# Designing a minibinder against Sjogrens syndrome scleroderma autoantigen 1

The target is an archaeal Sjogrens syndrome scleroderma autoantigen 1.

Target sequence: MREENIRKMSNALLSGATMLAESCPKCNAPLFRFPDGSIKCVACGWVPEGKTEKERNLGKGKGDYPLIYNSLRDLSYKSILKAIEVAQKSDDINLALQLIDRSLSILLKLKELGEL

Starting binder: SKKEYKKMYNYFKNNEDFYLKQGSDIHLKTAMKIVVKKFSSEKFVKSKKALKEFRKAKKKLLKLAKAKKIDKKEVFNLIIILLKAGLN

This is the structural model for those sequences.
Amino acid sequence: MREENIRKMSNALLSGATMLAESCPKCNAPLFRFPDGSIKCVACGWVPEGKTEKERNLGKGKGDYPLIYNSLRDLSYKSILKAIEVAQKSDDINLALQLIDRSLSILLKLKELGEL
Amino acid sequence: SKKEYKKMYNYFKNNEDFYLKQGSDIHLKTAMKIVVKKFSSEKFVKSKKALKEFRKAKKKLLKLAKAKKIDKKEVFNLIIILLKAGLN
């Protein structure tokens, strides 16, 4: 095993990463889970597939605020769209106004975080 | 530095079951190489007793890093001994 890869793994552990039982499919080195929840091979740079990587890591590790934030943003959009659909179909004006109020409150919070 | 020794010591203490039970020999062999490579300096080992323990553990780990078979308990305990000695 190359000395450079050992140094990279050492740095990963000292940064708070945890060695996993799974190995990189590209180079067979052990994978590491980092504090933000990401999983990667520090030897060759391989990462698990696609845009679902962050979704797979949702809420699993310490220091994963960026992953939690992205997951909350995505859930917020999905929830707002569902709330609008329910409000449009509802005969209960109080329920509809409540759904609209909560949806606008979430949008304002997203705007303050720089998402809009 | 002593902060790095402490961090690595706590990591291994908190992940003992992984290295002894859940992981394979390659995980512990990799961990052994990491520790020996990163923590080879005696600079921060002040106690004469701790220095003796550090040198003994390091020598054994260097030999075991080349071995085909390893005893997981022996290797893990040597890693802990080396890191603990570096804290003193």

All structures and binding effects described here are computed predictions, not measurements.

## The hydrophobic patch around target L13 and M19

The first mutant combines E to Q at position 4, F to W at position 18 and I to R at position 34. Predicted binding drops sharply, and no reliable complex emerges. In the starting design, helix 1 sets E4 against target L14 and F18 against target M19, L20 and A21. I34, on helix 2, rests on target I6, M9, S10 and L13. A charge in that greasy patch is a plausible culprit, though the mutations aren't tested separately.

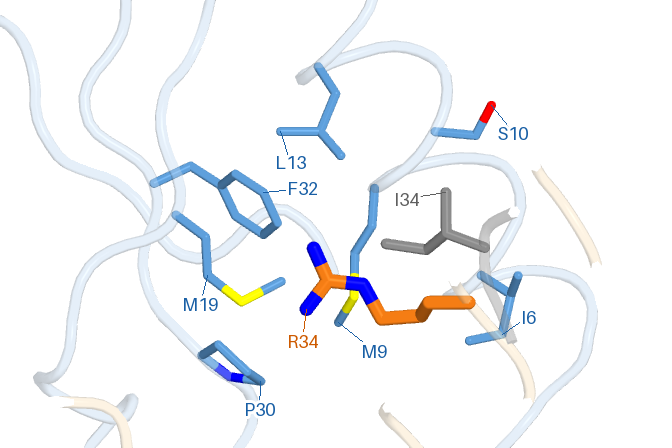
I34R overlaid on the earlier pose near target I6, M9, S10 and L13, with the old side chain gray, the new one orange and target residues blue. Throughout, dashed lines are the polar contacts of just the one model drawn; the discussion ignores those that don't recur across predictions.

For Y to I at position 19, I to H at position 34 and F to W at position 39, computed binding is much weaker. This mutant has no dependable pose. Binder Y19, on helix 1, normally touches target M19, while loop residue F39 has no steady partner. Again I34 gives way to something more polar, which may suit its hydrophobic neighbors poorly.

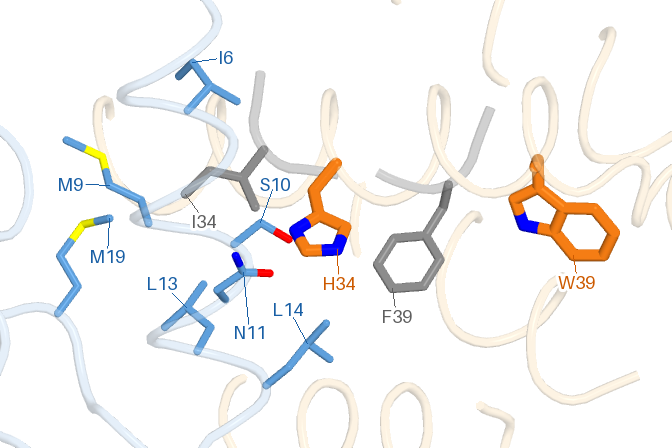
I34H and F39W overlaid on the earlier pose, with target M9, S10, L13 and L14.

Against the current lead, still the starting design, F to V at position 18 with K to W at positions 37 and 38 likely loses heavily on binding. Its placement is uncertain. On helix 2, K37 had leaned on target I6 and formed a salt bridge with E3, while K38 grazed target S10 and L14. Two bulky rings may crowd this edge, and valine offers less surface than F18.

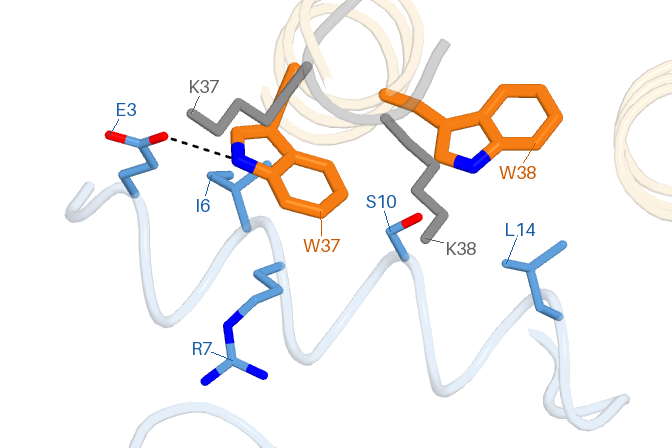
K37W and K38W beside target E3, I6, S10 and L14.

The mutant with E to D at position 4, Y to W at position 11 and F to L at position 39 is expected to lose affinity. On helix 1, W11 still covers target L13 and T18 and touches M19, but lacks tyrosine's hydrogen bond to the M19 backbone. D4 stays on target L14. The pose shifts: binder L39 reaches target L97, binder D25 meets target L108 and pairs with K111, and binder M8 leaves target L13. The new contacts apparently don't compensate for the disturbance.

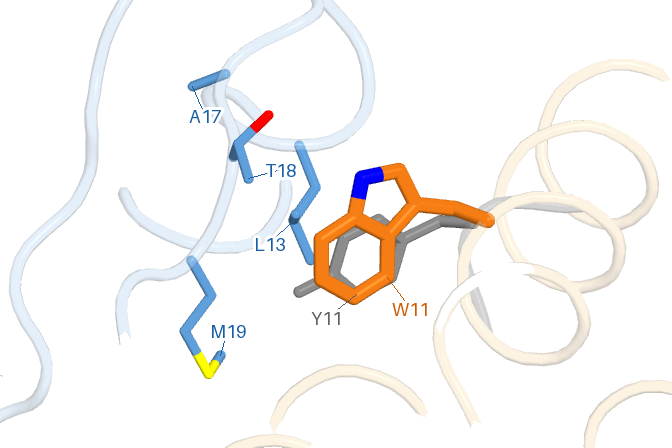
Y11W near target L13, T18 and M19, with the old binder overlaid on the new pose.

## Helix 2 and the helix 1 contacts beside it

M to A at position 32 likely gives a better binder, and this mutant becomes the current lead. Neither side chain holds a steady target contact, so direct contacts don't explain it. Alanine favors helices and may help helix 2 settle. In this design, binder K38 rests against target L14.

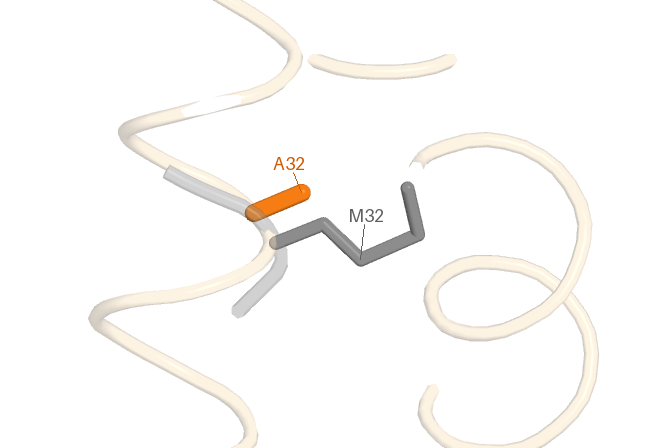
M32A, with no target residue near enough to draw.

With Y to F at position 11, K to M at position 37 and K to I at position 38, predicted binding falls steeply. No trustworthy pose remains. Phenylalanine lacks the hydroxyl for bonding to the target M19 backbone, methionine cannot form a salt bridge with target E3, and isoleucine replaces the lysine on target L14. Which change matters most is unresolved.

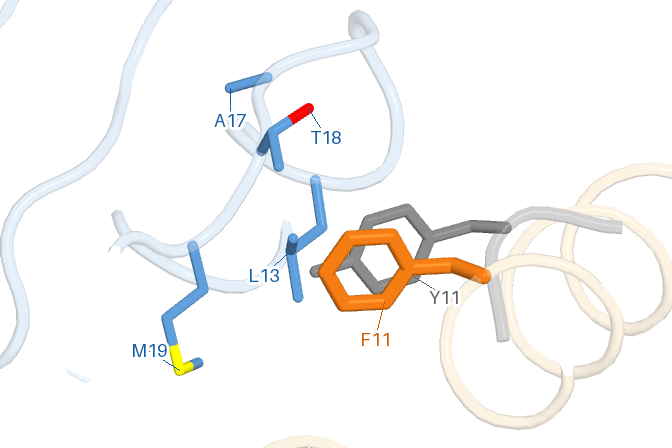
Y11F beside target L13, T18 and M19.

For K to F at position 7, N to S at position 14 and N to D at position 15, all on helix 1, computed binding is far weaker. F7 still touches target L14 but cannot make lysine's hydrogen bond to its backbone. Binder positions 14 and 15 had little or no contact. Binder I26 gains target N28, while Y19 and K38 lose their partners, suggesting a looser fit.

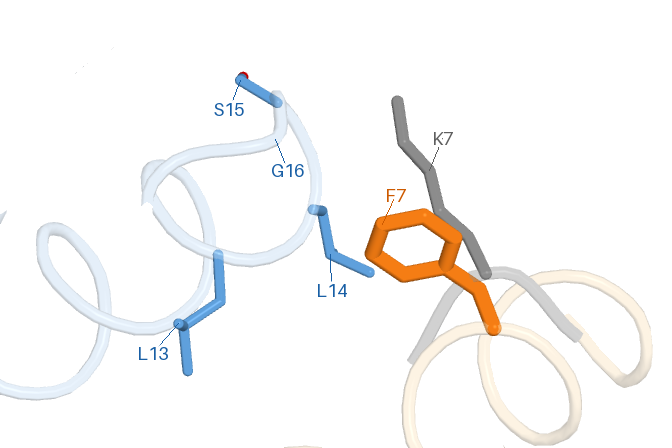
K7F near target L13 and L14.

## The target's L14 and its T18 to A21 loop

Y to D at position 11, H to F at position 27 and I to V at position 34 together likely lose to the current lead by a wide margin. The complex can't be modelled reliably. H27, on helix 2, had lain against target M19 and A21 and hydrogen bonded to the L20 and A21 backbone, bonds a phenylalanine side chain cannot make. D11 also brings charge toward target L13, and V34 trims a hydrophobic contact residue.

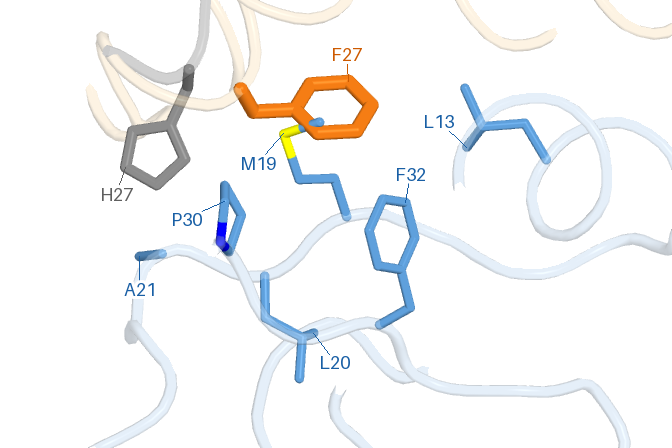
H27F overlaid on the earlier pose, by target M19, L20 and A21.

The mutant carrying E to L at position 4, K to V at position 7 and F to L at position 18 is predicted to lose affinity. L4 and L18 keep their predecessors' partners, but V7 only brushes target L14 and loses the backbone hydrogen bond. Binder T30 also leaves target M19. Lysine's reach and donor group may both be useful here.

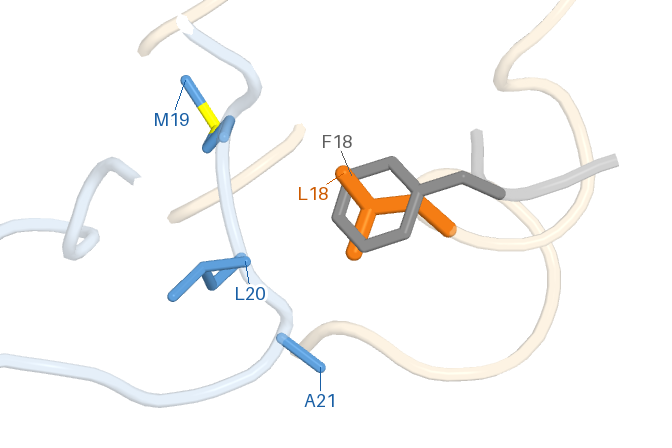
F18L against target M19, L20 and A21.

K to Y at position 7, Y to M at position 19 and T to F at position 30 likely make a much poorer binder. Y7 still touches target L14, but its hydrogen bond moves to the L13 backbone. Binder M19 has no steady contact. On helix 2, F30 trades target M19 for I6, M9, A29 and P30. Binder F39 gains target L14 as K38 loses it, and I34 loses target L13, so the new ring may be prying the central patch apart.

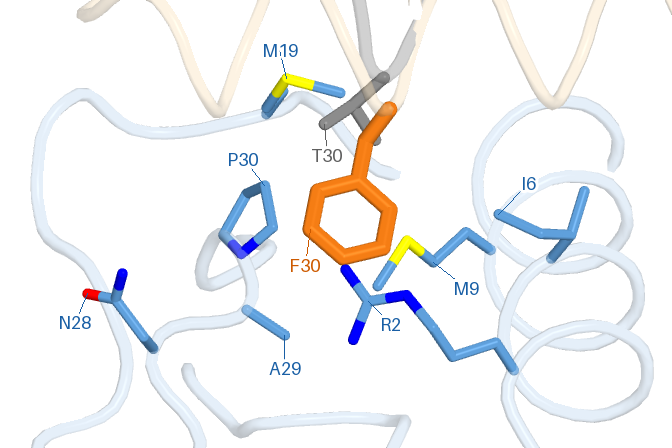
T30F among target I6, M9, M19, A29 and P30.

## Along the target's first helix

With F to I at position 18, I to V at position 34 and K to P at position 37, predicted binding heads sharply down. I18 keeps only target M19, V34 no longer reaches target L13, and P37 loses target E3 and I6. The smaller side chains seem to underfill the interface, and proline may distort helix 2.

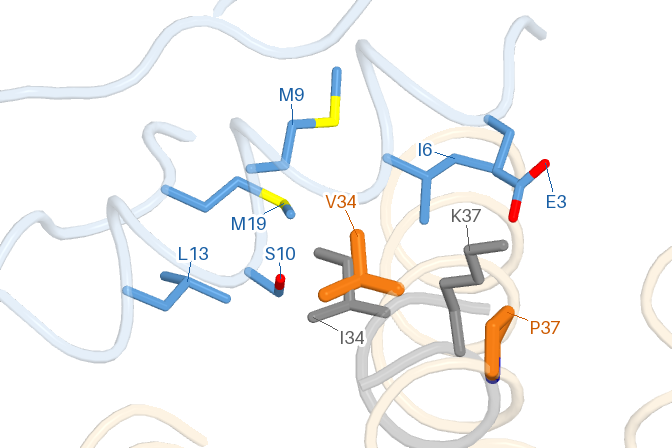
I34V and K37P facing target E3, I6, M9, S10 and L13.

For M to E at position 8 alone, computed binding is much weaker, and no convincing pose is found. M8 extends from helix 1 onto target L13 and L14. A carboxylate between two leucines would probably shed water without gaining a partner, so this site appears to need a nonpolar residue.

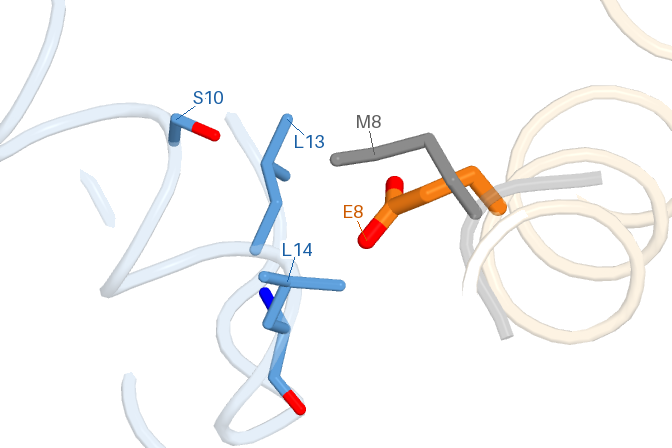
M8E beside target L13 and L14.

Against the current lead, K to D at position 37, K to A at position 38 and L to Y at position 64 likely lose badly on binding. D37 still touches target I6, but the salt bridge with target E3 becomes a meeting of like charges. A38 gives up target L14 and only skims S10. Position 64, on helix 3, has no steady contact either way. Repulsion and lost packing could both contribute.

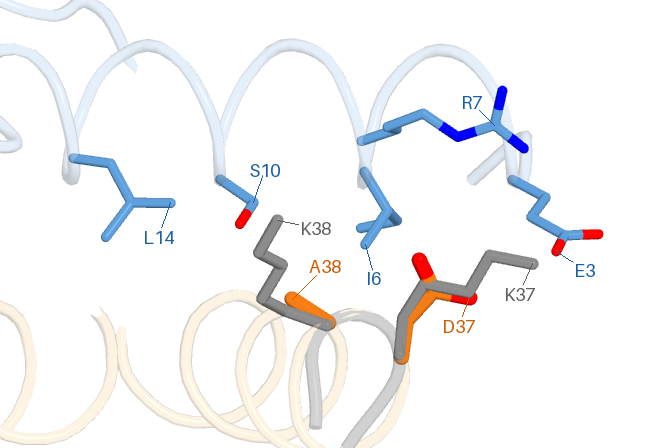
K37D and A in place of K38, near target E3, I6, S10 and L14.

## The loop around target M19 and P30

The mutant with Y to H at position 11 is expected to keep about the affinity of the current lead, which stays in place. H11 covers target L13 and T18 without the hydrogen bond to the M19 backbone. That bond therefore looks dispensable, and losing it probably doesn't account for the earlier position 11 results by itself.

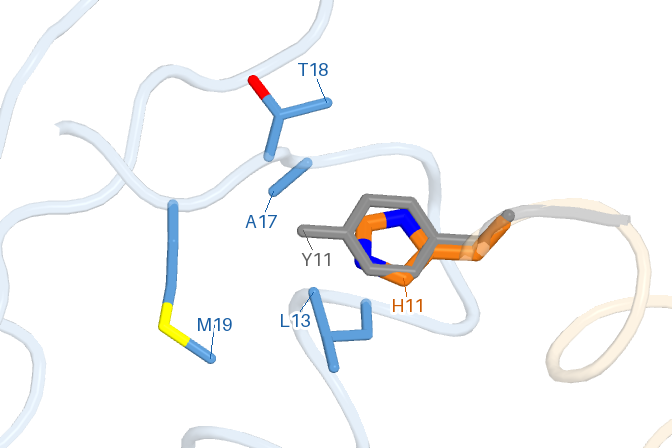
Y11H next to target L13, T18 and M19.

N to D at position 14, H to R at position 27 and T to S at position 30 likely give a far poorer binder. R27 keeps histidine's contacts and adds target P30, plus hydrogen bonds to S23 and the E22 backbone. S30 stays on target M19, and D14 has no steady partner. Binder F39 gains target L14, but Y19, K33 and K38 lose target M19, I6 and L14, respectively. The extra bonds may come at the expense of packing elsewhere.

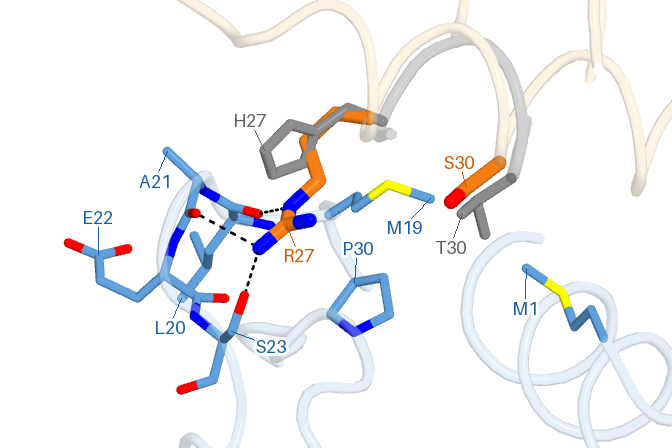
H27R and T30S near target M19 through S23 and P30.

With I to M at position 26, T to I at position 30 and K to T at position 37, all on helix 2, predicted binding goes up. This mutant becomes the current lead. M26 lightly touches target S23 and N28, where isoleucine had no steady contact. I30 swaps target M19 for M1 and P30, plausible partners for a compact nonpolar residue. T37 sits against target E3 and I6 without the salt bridge. No single mutation can be given the credit.

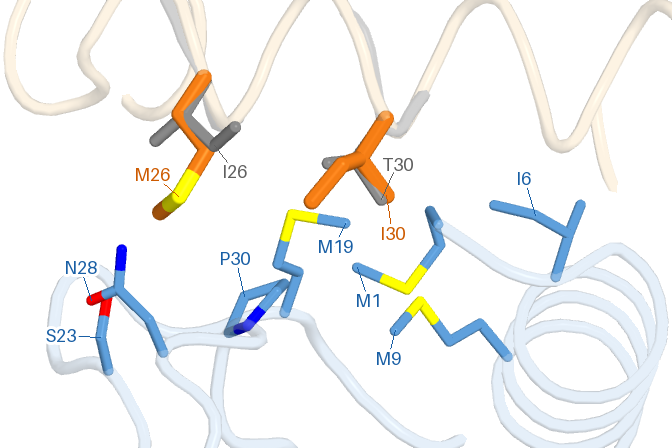
T30I and I26M near target M1, S23, N28 and P30, with the old binder overlaid on the new pose.

For F to Y at position 18 alone, computed binding is much weaker. Y18 retains target M19, L20 and A21 and even adds hydrogen bonds to the M19 and A21 backbone. The contacts don't explain the loss, though burying the hydroxyl may cost more than those bonds return.

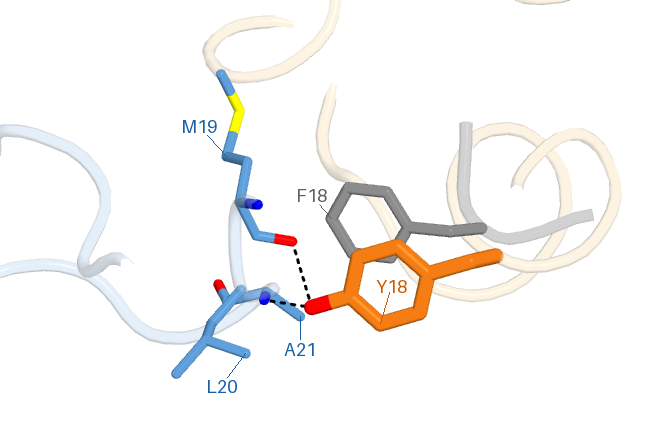
F18Y against target M19, L20 and A21.

## What this target wants from a binder

The best design overall is predicted to bind better than the start. It carries M to A at position 32, I to M at position 26, T to I at position 30 and K to T at position 37.

Final binder: SKKEYKKMYNYFKNNEDFYLKQGSDMHLKIAAKIVVTKFSSEKFVKSKKALKEFRKAKKKLLKLAKAKKIDKKEVFNLIIILLKAGLN

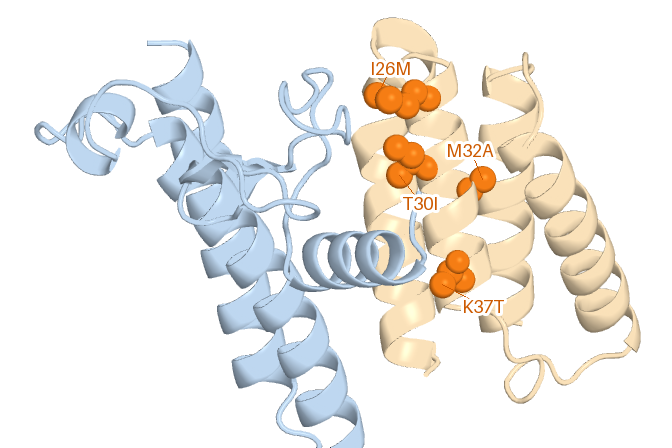
The final complex, with the target pale blue, the binder pale orange and the changed side chains as orange spheres.

The predictions favor hydrophobic coverage of the target's first helix and M19 loop. The clearest evidence is for binder M8 on target L13 and L14, where glutamate is costly, and binder F18 on target M19 to A21, where even an added hydroxyl is. Binder position 11 takes tyrosine or histidine, and alanine beats methionine at position 32.

Evidence from combined mutations is less certain. It favors keeping binder I34 on target M9, S10 and L13, binder K7 and H27 as hydrogen bond partners for target backbone, and binder Y19 and K38 as flanking contacts. Binder M26, I30 and T37 work as a set, so the salt bridge to target E3 appears optional.

The modelled results argue against charge in the hydrophobic patch, an acid or proline at binder position 37, and trading established packing for extra hydrogen bonds.